Mutations in an antibody Fv directed at a Tail Collar domain protein

The target is a Tail Collar domain protein, with the sequence: MDPLLGDIELFAFDFAPRHWMPCEGQTLSTATYQTLFSLIGITFGGNGITTFCLPDLRNALPMQGMGMHYCIAVEGIYPSRY

The starting Fv, numbered sequentially along its heavy (H:) and light (L:) chains, is: VH: QLQLQESGPGLVKPSETLTLTCTVSGGSISTDGVAWVWIRQPPGKGLEWIGHIFFIGFTLYNPSLKSRVTVSVDTSKNQFSLKLNSVAATDTALYYCARMKVDDDGPWFDIWGQGTLVTVSS VL: QSALTQPASVSGSPGQSITISCTGTSSEVMKNNLLSWYQQHPGKAPELMIYKVSKRASGVSDRFSGSKSGNTASLTISGLQAEDEADYYCSSIATGTGVVFGGGTKLTVL

Co-folded model of the target and the binder:
Amino acid sequence: MDPLLGDIELFAFDFAPRHWMPCEGQTLSTATYQTLFSLIGITFGGNGITTFCLPDLRNALPMQGMGMHYCIAVEGIYPSRY
Amino acid sequence: QLQLQESGPGLVKPSETLTLTCTVSGGSISTDGVAWVWIRQPPGKGLEWIGHIFFIGFTLYNPSLKSRVTVSVDTSKNQFSLKLNSVAATDTALYYCARMKVDDDGPWFDIWGQGTLVTVSS
Amino acid sequence: QSALTQPASVSGSPGQSITISCTGTSSEVMKNNLLSWYQQHPGKAPELMIYKVSKRASGVSDRFSGSKSGNTASLTISGLQAEDEADYYCSSIATGTGVVFGGGTKLTVL
Repeated sequence: MDPLLGDIELFAFDFAPRHWMPCEGQTLSTATYQTLFSLIGITFGGNGITTFCLPDLRNALPMQGMGMHYCIAVEGIYPSRY
Repeated sequence: QLQLQESGPGLVKPSETLTLTCTVSGGSISTDGVAWVWIRQPPGKGLEWIGHIFFIGFTLYNPSLKSRVTVSVDTSKNQFSLKLNSVAATDTALYYCARMKVDDDGPWFDIWGQGTLVTVSS
Repeated sequence: QSALTQPASVSGSPGQSITISCTGTSSEVMKNNLLSWYQQHPGKAPELMIYKVSKRASGVSDRFSGSKSGNTASLTISGLQAEDEADYYCSSIATGTGVVFGGGTKLTVL
């Protein structure tokens, strides 16, 4: 099942599954991730022209992380606003 | 061949709202990898970026103008617009619309309108 | 004060080479290949000359070249001609600000 684009999930394994990236504050290209950029903008950083950032949720993990990772869907079904 | 043309009033009174429209012809405003931009130039002075919009609605504004500026797109008319509230004499300038191309190595403004002079005067 | 600094004016004689500089006030402004150059003749709109530091826009003479060293970008015009007399602007992006332009350089051909 394809994820909803921009969805954030806590996974109990130490990798990001296909279509996901770990929420580690990474800088992404607006040209490469145009659709995700249109949803989250520069809420978490970036210059808003060529770059934007993912959230950094490493310090939001329950119980000191314990091998779990928050991930965001960078590909998936576009969430309609209307 | 894509062309841009500014339209709007040449004279605006202080404290009123300036509204300008840019008409895109020879291509679609609904284009990935570009943004639609407003840039101004006070008489005898340099270029100042006002803000821009990607056609899906994401906007970014010059922080010095952010509280007064709105940029919007109307895809049905193939147009984008600038609203600048509470204008003062310092807002007198040539106003350009432009297309901003974006890739990993930066923005550049490859197509410009001819510019429209807006004078703020009583 | 602009994040990109250009000399107010430069001059040269026909046939000479001249260089217009554009210096960032921080390393963030000159990061990567984000710099472009625009020519503006009096009464006309600006026109893209160089993008990605060194790439010429379509139709731009090979007399125009761009480069960057450290925190300074340069536009070099070789074989200077009367029609090169114009204002020249550099542009980049600055974190927290967005798109920035240099103050512009007036080129006079003597």

All structures and binding effects described here are computed, and none has been measured.

Round 1 combines H:F58I in CDR-H2 with H:D103N in CDR-H3. In the starting design, which is the first template, H:Phe58 lies against target residues Phe37, Gly41, Ile42 and Gly48, while H:Asp103 only grazes target Ala31 and Thr50. The predicted interaction loses strength against the template, and the pair is dropped. The variant cannot be placed reliably on the target. Losing a broad ring that covers exposed glycine backbone is a plausible cause, but the two mutations are not tested separately.

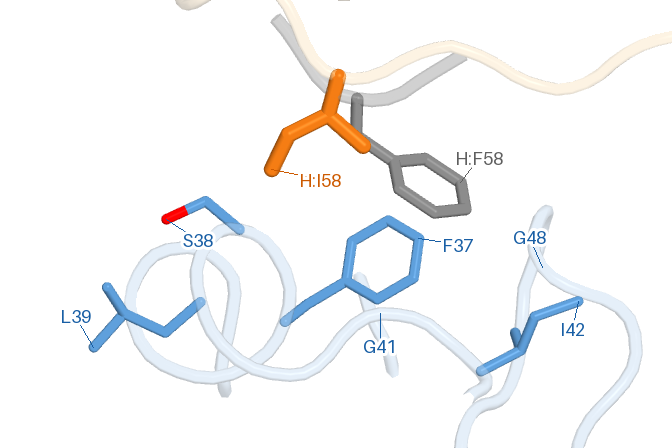
H:F58I overlaid on the template's pose, with the old side chain gray, the new one orange, and target Phe37, Gly41, Ile42 and Gly48 blue. Only one of the repeated predictions is pictured each time, with dashes for its possible hydrogen bonds; only those that persist from model to model count as bonds in the text.

Round 2 makes H:L60Y in CDR-H2, where the leucine rests on the target loop at Gly48 and Ile49. The mutation is computed to destabilize binding and is not kept. No dependable model of the complex emerges, though the longer, more rigid tyrosine may be difficult to fit beside this loop.

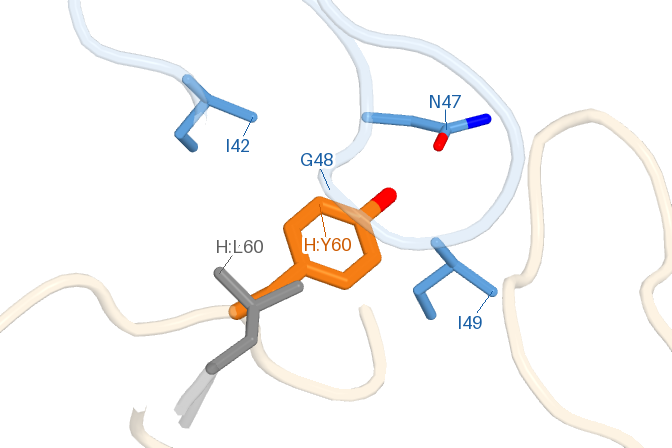
H:L60Y beside target Ile42, Asn47, Gly48 and Ile49.

Round 3 tests L:I93L in CDR-L3, replacing an isoleucine that contacts target Ile49. In this variant the modelled interaction is weakened, so the template stands. The binding geometry is too uncertain to assign new contacts. Leucine has the same size and much the same hydrophobicity, which leaves its different branching as a possible cause.

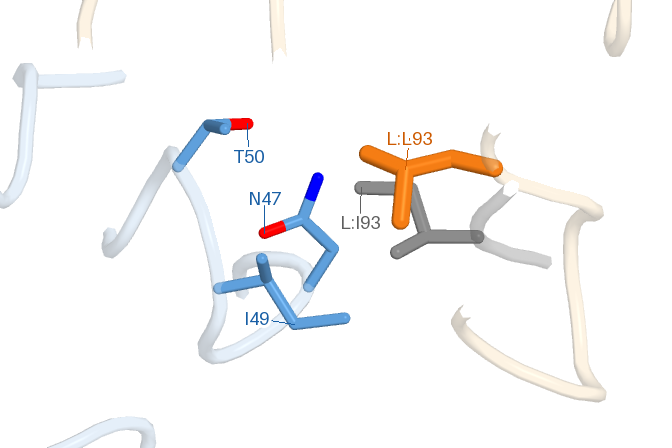
L:I93L with target Asn47, Ile49 and Thr50.

Round 4 introduces H:L60T, again replacing the leucine that meets target Gly48 and Ile49. The interface is expected to become weaker, and leucine stays. This variant also lacks a reliable bound structure. With both a larger aromatic and a smaller polar residue disfavored, the position appears to suit a medium-sized aliphatic side chain.

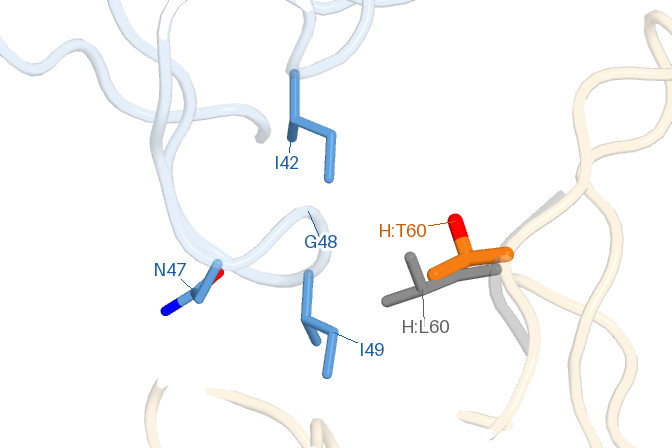
H:L60T overlaid on the template's pose, near target Ile42, Asn47, Gly48 and Ile49.

Round 5 makes H:G106A in CDR-H3, at a glycine in marginal contact with target Thr50. Predicted affinity rises, and the variant becomes the template. The alanine still only brushes Thr50, but nearby H:Asp104, already hydrogen-bonded to target Ser29, gains a bond to target Thr32. Alanine allows fewer backbone conformations than glycine, so it may steady the loop in a shape that presents the aspartate to these hydroxyl-bearing residues.

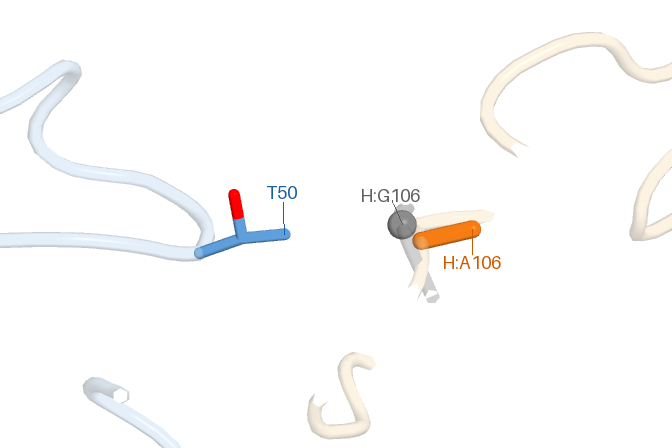
H:G106A next to target Thr50.

Round 6 tests H:F55Y in CDR-H2, where the phenylalanine has no persistent contact with the target. The computed interaction keeps about the strength of the template, which is left unchanged. Tyrosine makes no lasting contact either, suggesting that its added hydroxyl finds no partner.

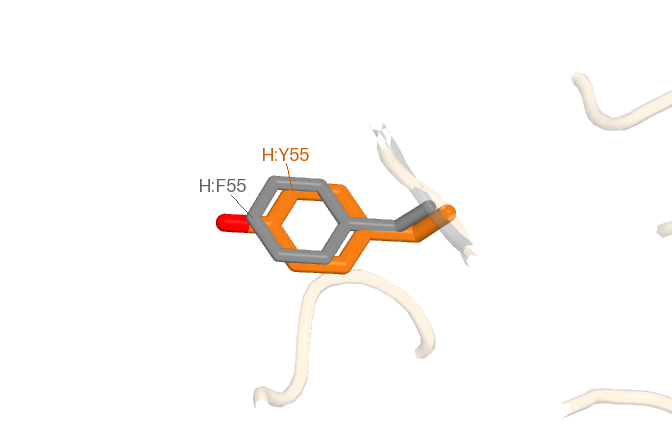
H:F55Y, with no target residue close enough to be drawn.

Round 7 introduces H:F58K, replacing the ring that covers target Phe37, Gly41, Ile42 and Gly48. The change is predicted to be destabilizing for binding and is discarded. Lysine lies along target Phe37, Ser38 and Gly41 and hydrogen-bonds to the Ser38 backbone, but no longer reaches Ile42 or Gly48. Elsewhere, L:Ile93 gains contact with target Asn47, and the H:Gly33 backbone loses its hydrogen bond to target Gln34. A flexible, charged chain seems a poor substitute for a flat nonpolar face here, even with a new hydrogen bond.

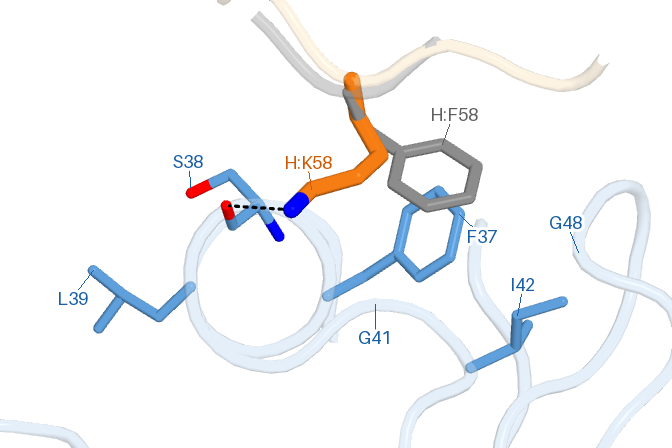
H:F58K against target Phe37, Ser38, Gly41, Ile42 and Gly48.

Round 8 pairs H:V102I and H:D105N in CDR-H3. The valine sits against target Ile49 and Thr50, and the aspartate lightly touches Thr50. The predicted interaction with the target is weakened, and neither mutation is retained. H:Ile102 contacts target Ala31 and Thr50 but leaves Ile49, H:Asn105 skims Ser29 and Thr50, and H:Pro107 gains contact with Thr50. H:Asp104 loses its hydrogen bonds to target Ser29 and Thr32. A shift of the loop that breaks these bonds could explain the result, and either mutation might cause it.

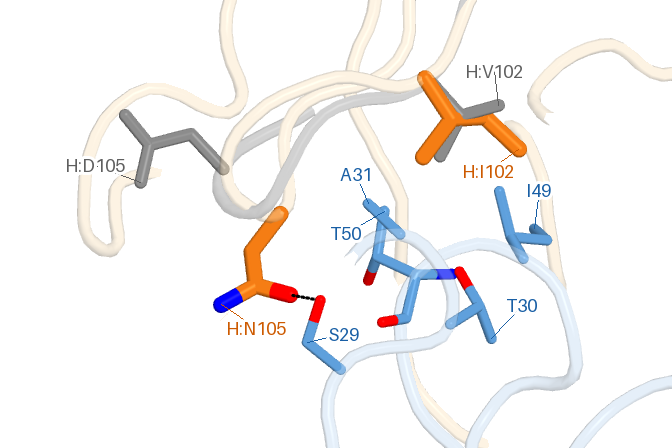
H:V102I and H:D105N with target Ser29, Ala31, Ile49 and Thr50.

Round 9 combines H:V102K with L:I93Q. Both original residues contact target Ile49, and the valine also meets Thr50. Under these mutations the interface is expected to become far weaker, and the template is kept. No trustworthy bound arrangement is obtained. Placing a charge and an amide around a hydrophobic target side chain is probably costly, although the share of each is unknown.

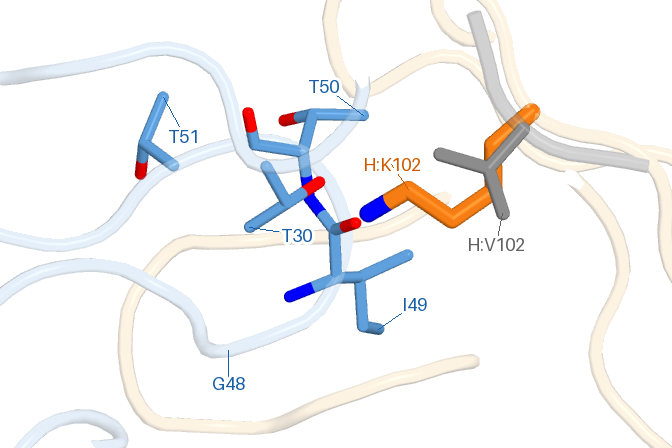
H:V102K overlaid on the template's pose, near target Thr30, Gly48, Ile49 and Thr50.

Round 10 makes H:D103F, at the aspartate that sits just within reach of target Ala31 and Thr50. Computed affinity falls, so the aspartate remains. The phenylalanine finds no stable contact. H:Asp104 again loses its bonds to target Ser29 and Thr32, while H:Asp105 picks up a bond to Ser29. H:Asp103 may therefore matter mainly through the loop shape that positions its neighbor.

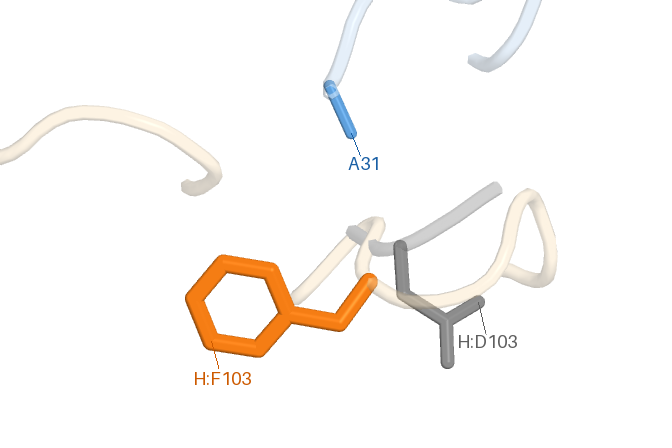
H:D103F near target Ala31.

Round 11 tests H:G33A in CDR-H1, where the glycine backbone hydrogen-bonds to target Gln34. The modelled interaction is about as strong as that of the template, and the mutation is not carried forward. Alanine preserves the bond, as is reasonable for a contact that needs no side chain. H:Val102 loses its contact with target Ile49 at no evident cost.

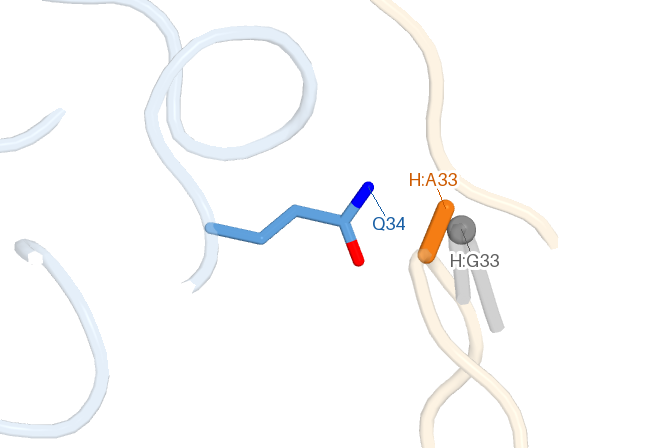
H:G33A beside target Gln34.

Round 12 introduces H:I56L in CDR-H2, where the isoleucine leans on Ser38 in a target helix. The mutation is computed to stabilize binding and joins H:G106A in the template. Leucine contacts the same serine, so the contacts do not readily explain the gain. Moving the branch point away from the backbone may allow a better fit against the helix.

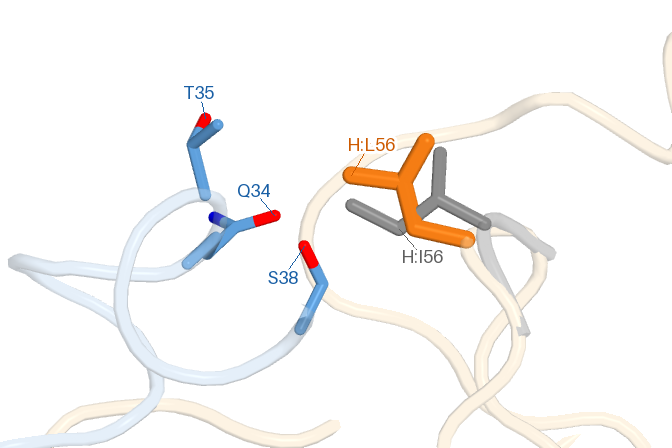
H:I56L with target Gln34, Thr35 and Ser38.

Round 13 makes H:F58Y, adding a hydroxyl to the ring that lies on target Phe37, Gly41, Ile42 and Gly48. The predicted strength of the interaction is essentially preserved, and the template keeps phenylalanine. Tyrosine stays on Phe37 and Gly41 and hydrogen-bonds to the Ile42 backbone, but gives up packing against Ile42 and Gly48. Target Gln34 gains contact with H:Leu56 while losing its contact with H:Asp32 and its bond to H:Gly33. Set beside the isoleucine and lysine variants, this suggests that the aromatic ring is the important feature.

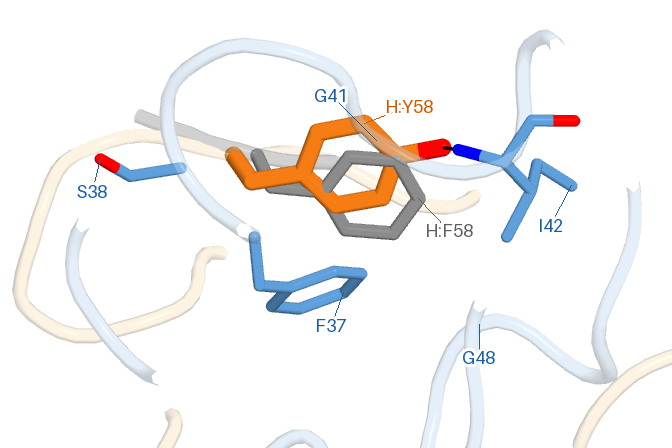
H:F58Y against target Phe37, Gly41, Ile42 and Gly48.

Round 14 tests H:P107A in CDR-H3, where the proline rests against target Ile49. The interface is expected to become neither stronger nor weaker, and proline is retained. Alanine only grazes target Ile49 and Thr50, while L:Ile93 gains contact with target Asn47. Either the proline contact contributes little or the small rearrangement offsets its loss.

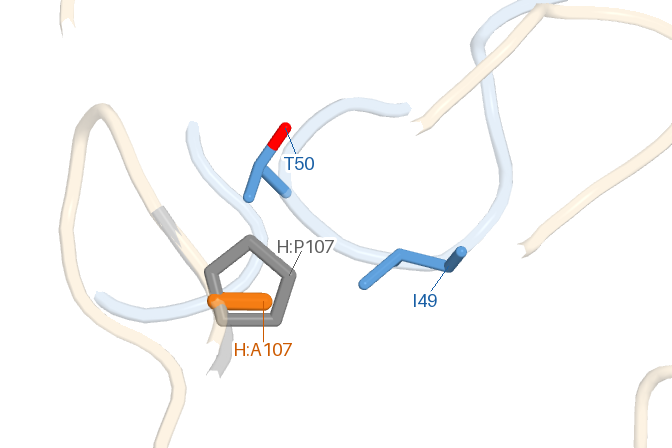
H:P107A near target Ile49 and Thr50.

Round 15 combines H:H52Y in CDR-H2 with L:I93N, replacing residues that both contact target Ile49. Predicted affinity holds roughly steady, and the template is unchanged. H:Tyr52 hydrogen-bonds to the backbone of target Gly48, and L:Asn93 still lies against Ile49. H:Phe54 and H:Phe55 gain contact with target Gln34, and H:Leu56 with target Thr35. Contacts are lost between H:Asp32 and Gln34, H:Phe58 and Gly48, and H:Val102 and Ile49. These gains and losses may cancel. A polar residue can thus replace L:Ile93 in this pairing, but neither mutation is shown to be neutral alone.

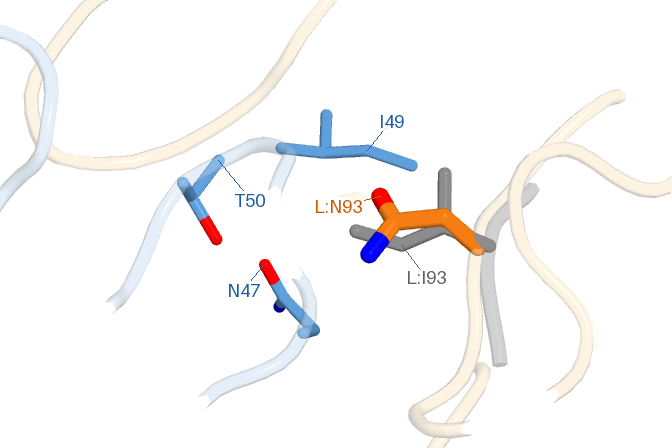
L:I93N with target Asn47, Ile49 and Thr50.

Round 16 makes L:N32D in CDR-L1, at an asparagine with no consistent target contact. The computed interaction roughly matches that of the template, and the mutation is not adopted. The aspartate is likewise unengaged, which probably explains why the added charge has little effect.

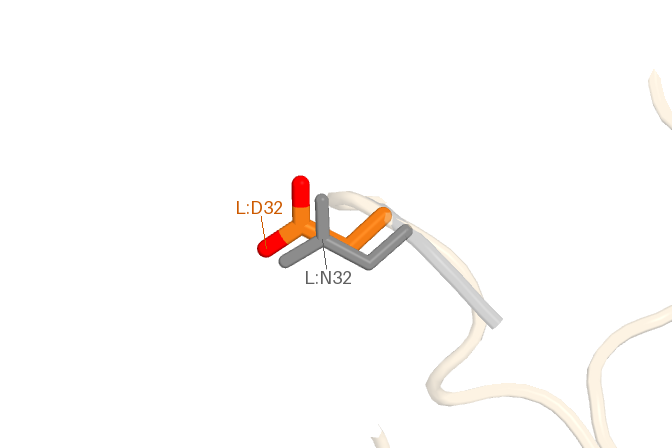
L:N32D, with no target residue near enough to appear.

Round 17 repeats H:F55Y on the template that now carries H:I56L, where the phenylalanine still lacks a lasting target contact. The mutation is again predicted to be neutral for binding and is set aside. Tyrosine remains without a partner, so the neighboring leucine does not appear to alter its situation.

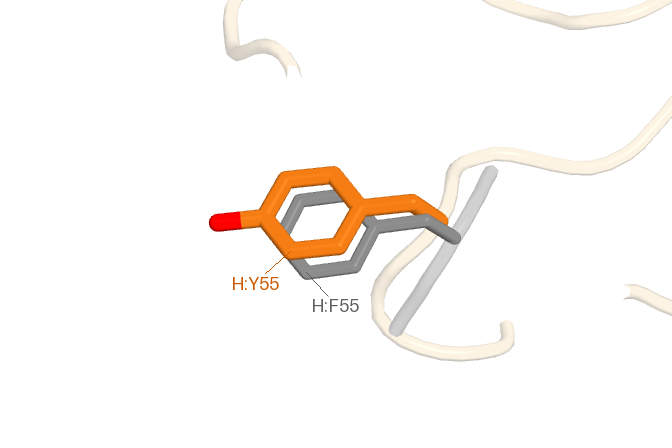
H:F55Y, with no target residue within drawing distance.

Round 18 pairs H:F55W with L:L34Y in CDR-L1. Neither original residue is in sustained contact with the target. In this variant the predicted interaction is strengthened, and both mutations enter the template. H:Trp55 lies against target Gln34 and hydrogen-bonds to it. L:Tyr34 hydrogen-bonds to target Asn47 and Thr50 and also rests on Thr50. Target Gln34 gains contact with H:Leu56 but loses its contact with H:Asp32 and its bond to H:Gly33. Both new side chains are larger and carry a polar group, which likely lets them reach and pair with polar residues at the edge of the site. Their separate contributions are unresolved.

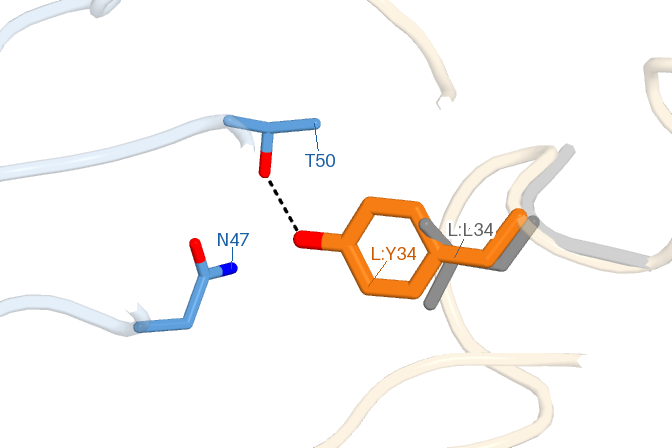
L:L34Y beside target Asn47 and Thr50.

The best design overall carries H:F55W, H:I56L, H:G106A and L:L34Y. It is predicted to bind far better than the starting design, and its interface is modelled with moderate confidence. Its sequence is: VH: QLQLQESGPGLVKPSETLTLTCTVSGGSISTDGVAWVWIRQPPGKGLEWIGHIFWLGFTLYNPSLKSRVTVSVDTSKNQFSLKLNSVAATDTALYYCARMKVDDDAPWFDIWGQGTLVTVSS VL: QSALTQPASVSGSPGQSITISCTGTSSEVMKNNYLSWYQQHPGKAPELMIYKVSKRASGVSDRFSGSKSGNTASLTISGLQAEDEADYYCSSIATGTGVVFGGGTKLTVL

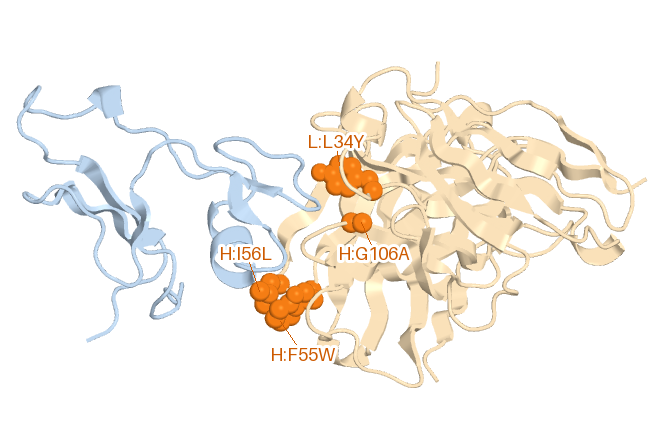
The whole final complex, with the target pale blue, the binder pale orange and the side chains that differ from the start shown as orange spheres.

Taken together, the predictions favor a largely nonpolar enclosure for target Ile49, supplied by H:His52, H:Phe54, H:Leu60, H:Met100, H:Val102, H:Pro107 and L:Ile93. Leucine is preferred to tyrosine or threonine at H:60, and isoleucine to leucine at L:93, whereas H:107 accepts alanine. Over target Phe37, Gly41, Ile42 and Gly48, they favor an aromatic ring at H:58, either phenylalanine or tyrosine. Against the target helix at Ser38, they prefer leucine to isoleucine at H:56.

Around this core, the models favor hydrogen-bonding partners for the target's polar residues. These are H:Asp104 for Ser29 and Thr32, apparently supported by alanine at H:106, and the jointly tested H:Trp55 and L:Tyr34 for Gln34, Asn47 and Thr50. Small polar changes at positions that stay out of contact bring no predicted benefit. The changes the predictions advise against are removing the ring at H:58, placing lysine at H:102 together with glutamine at L:93, and altering CDR-H3 in ways that separate H:Asp104 from its partners on the target.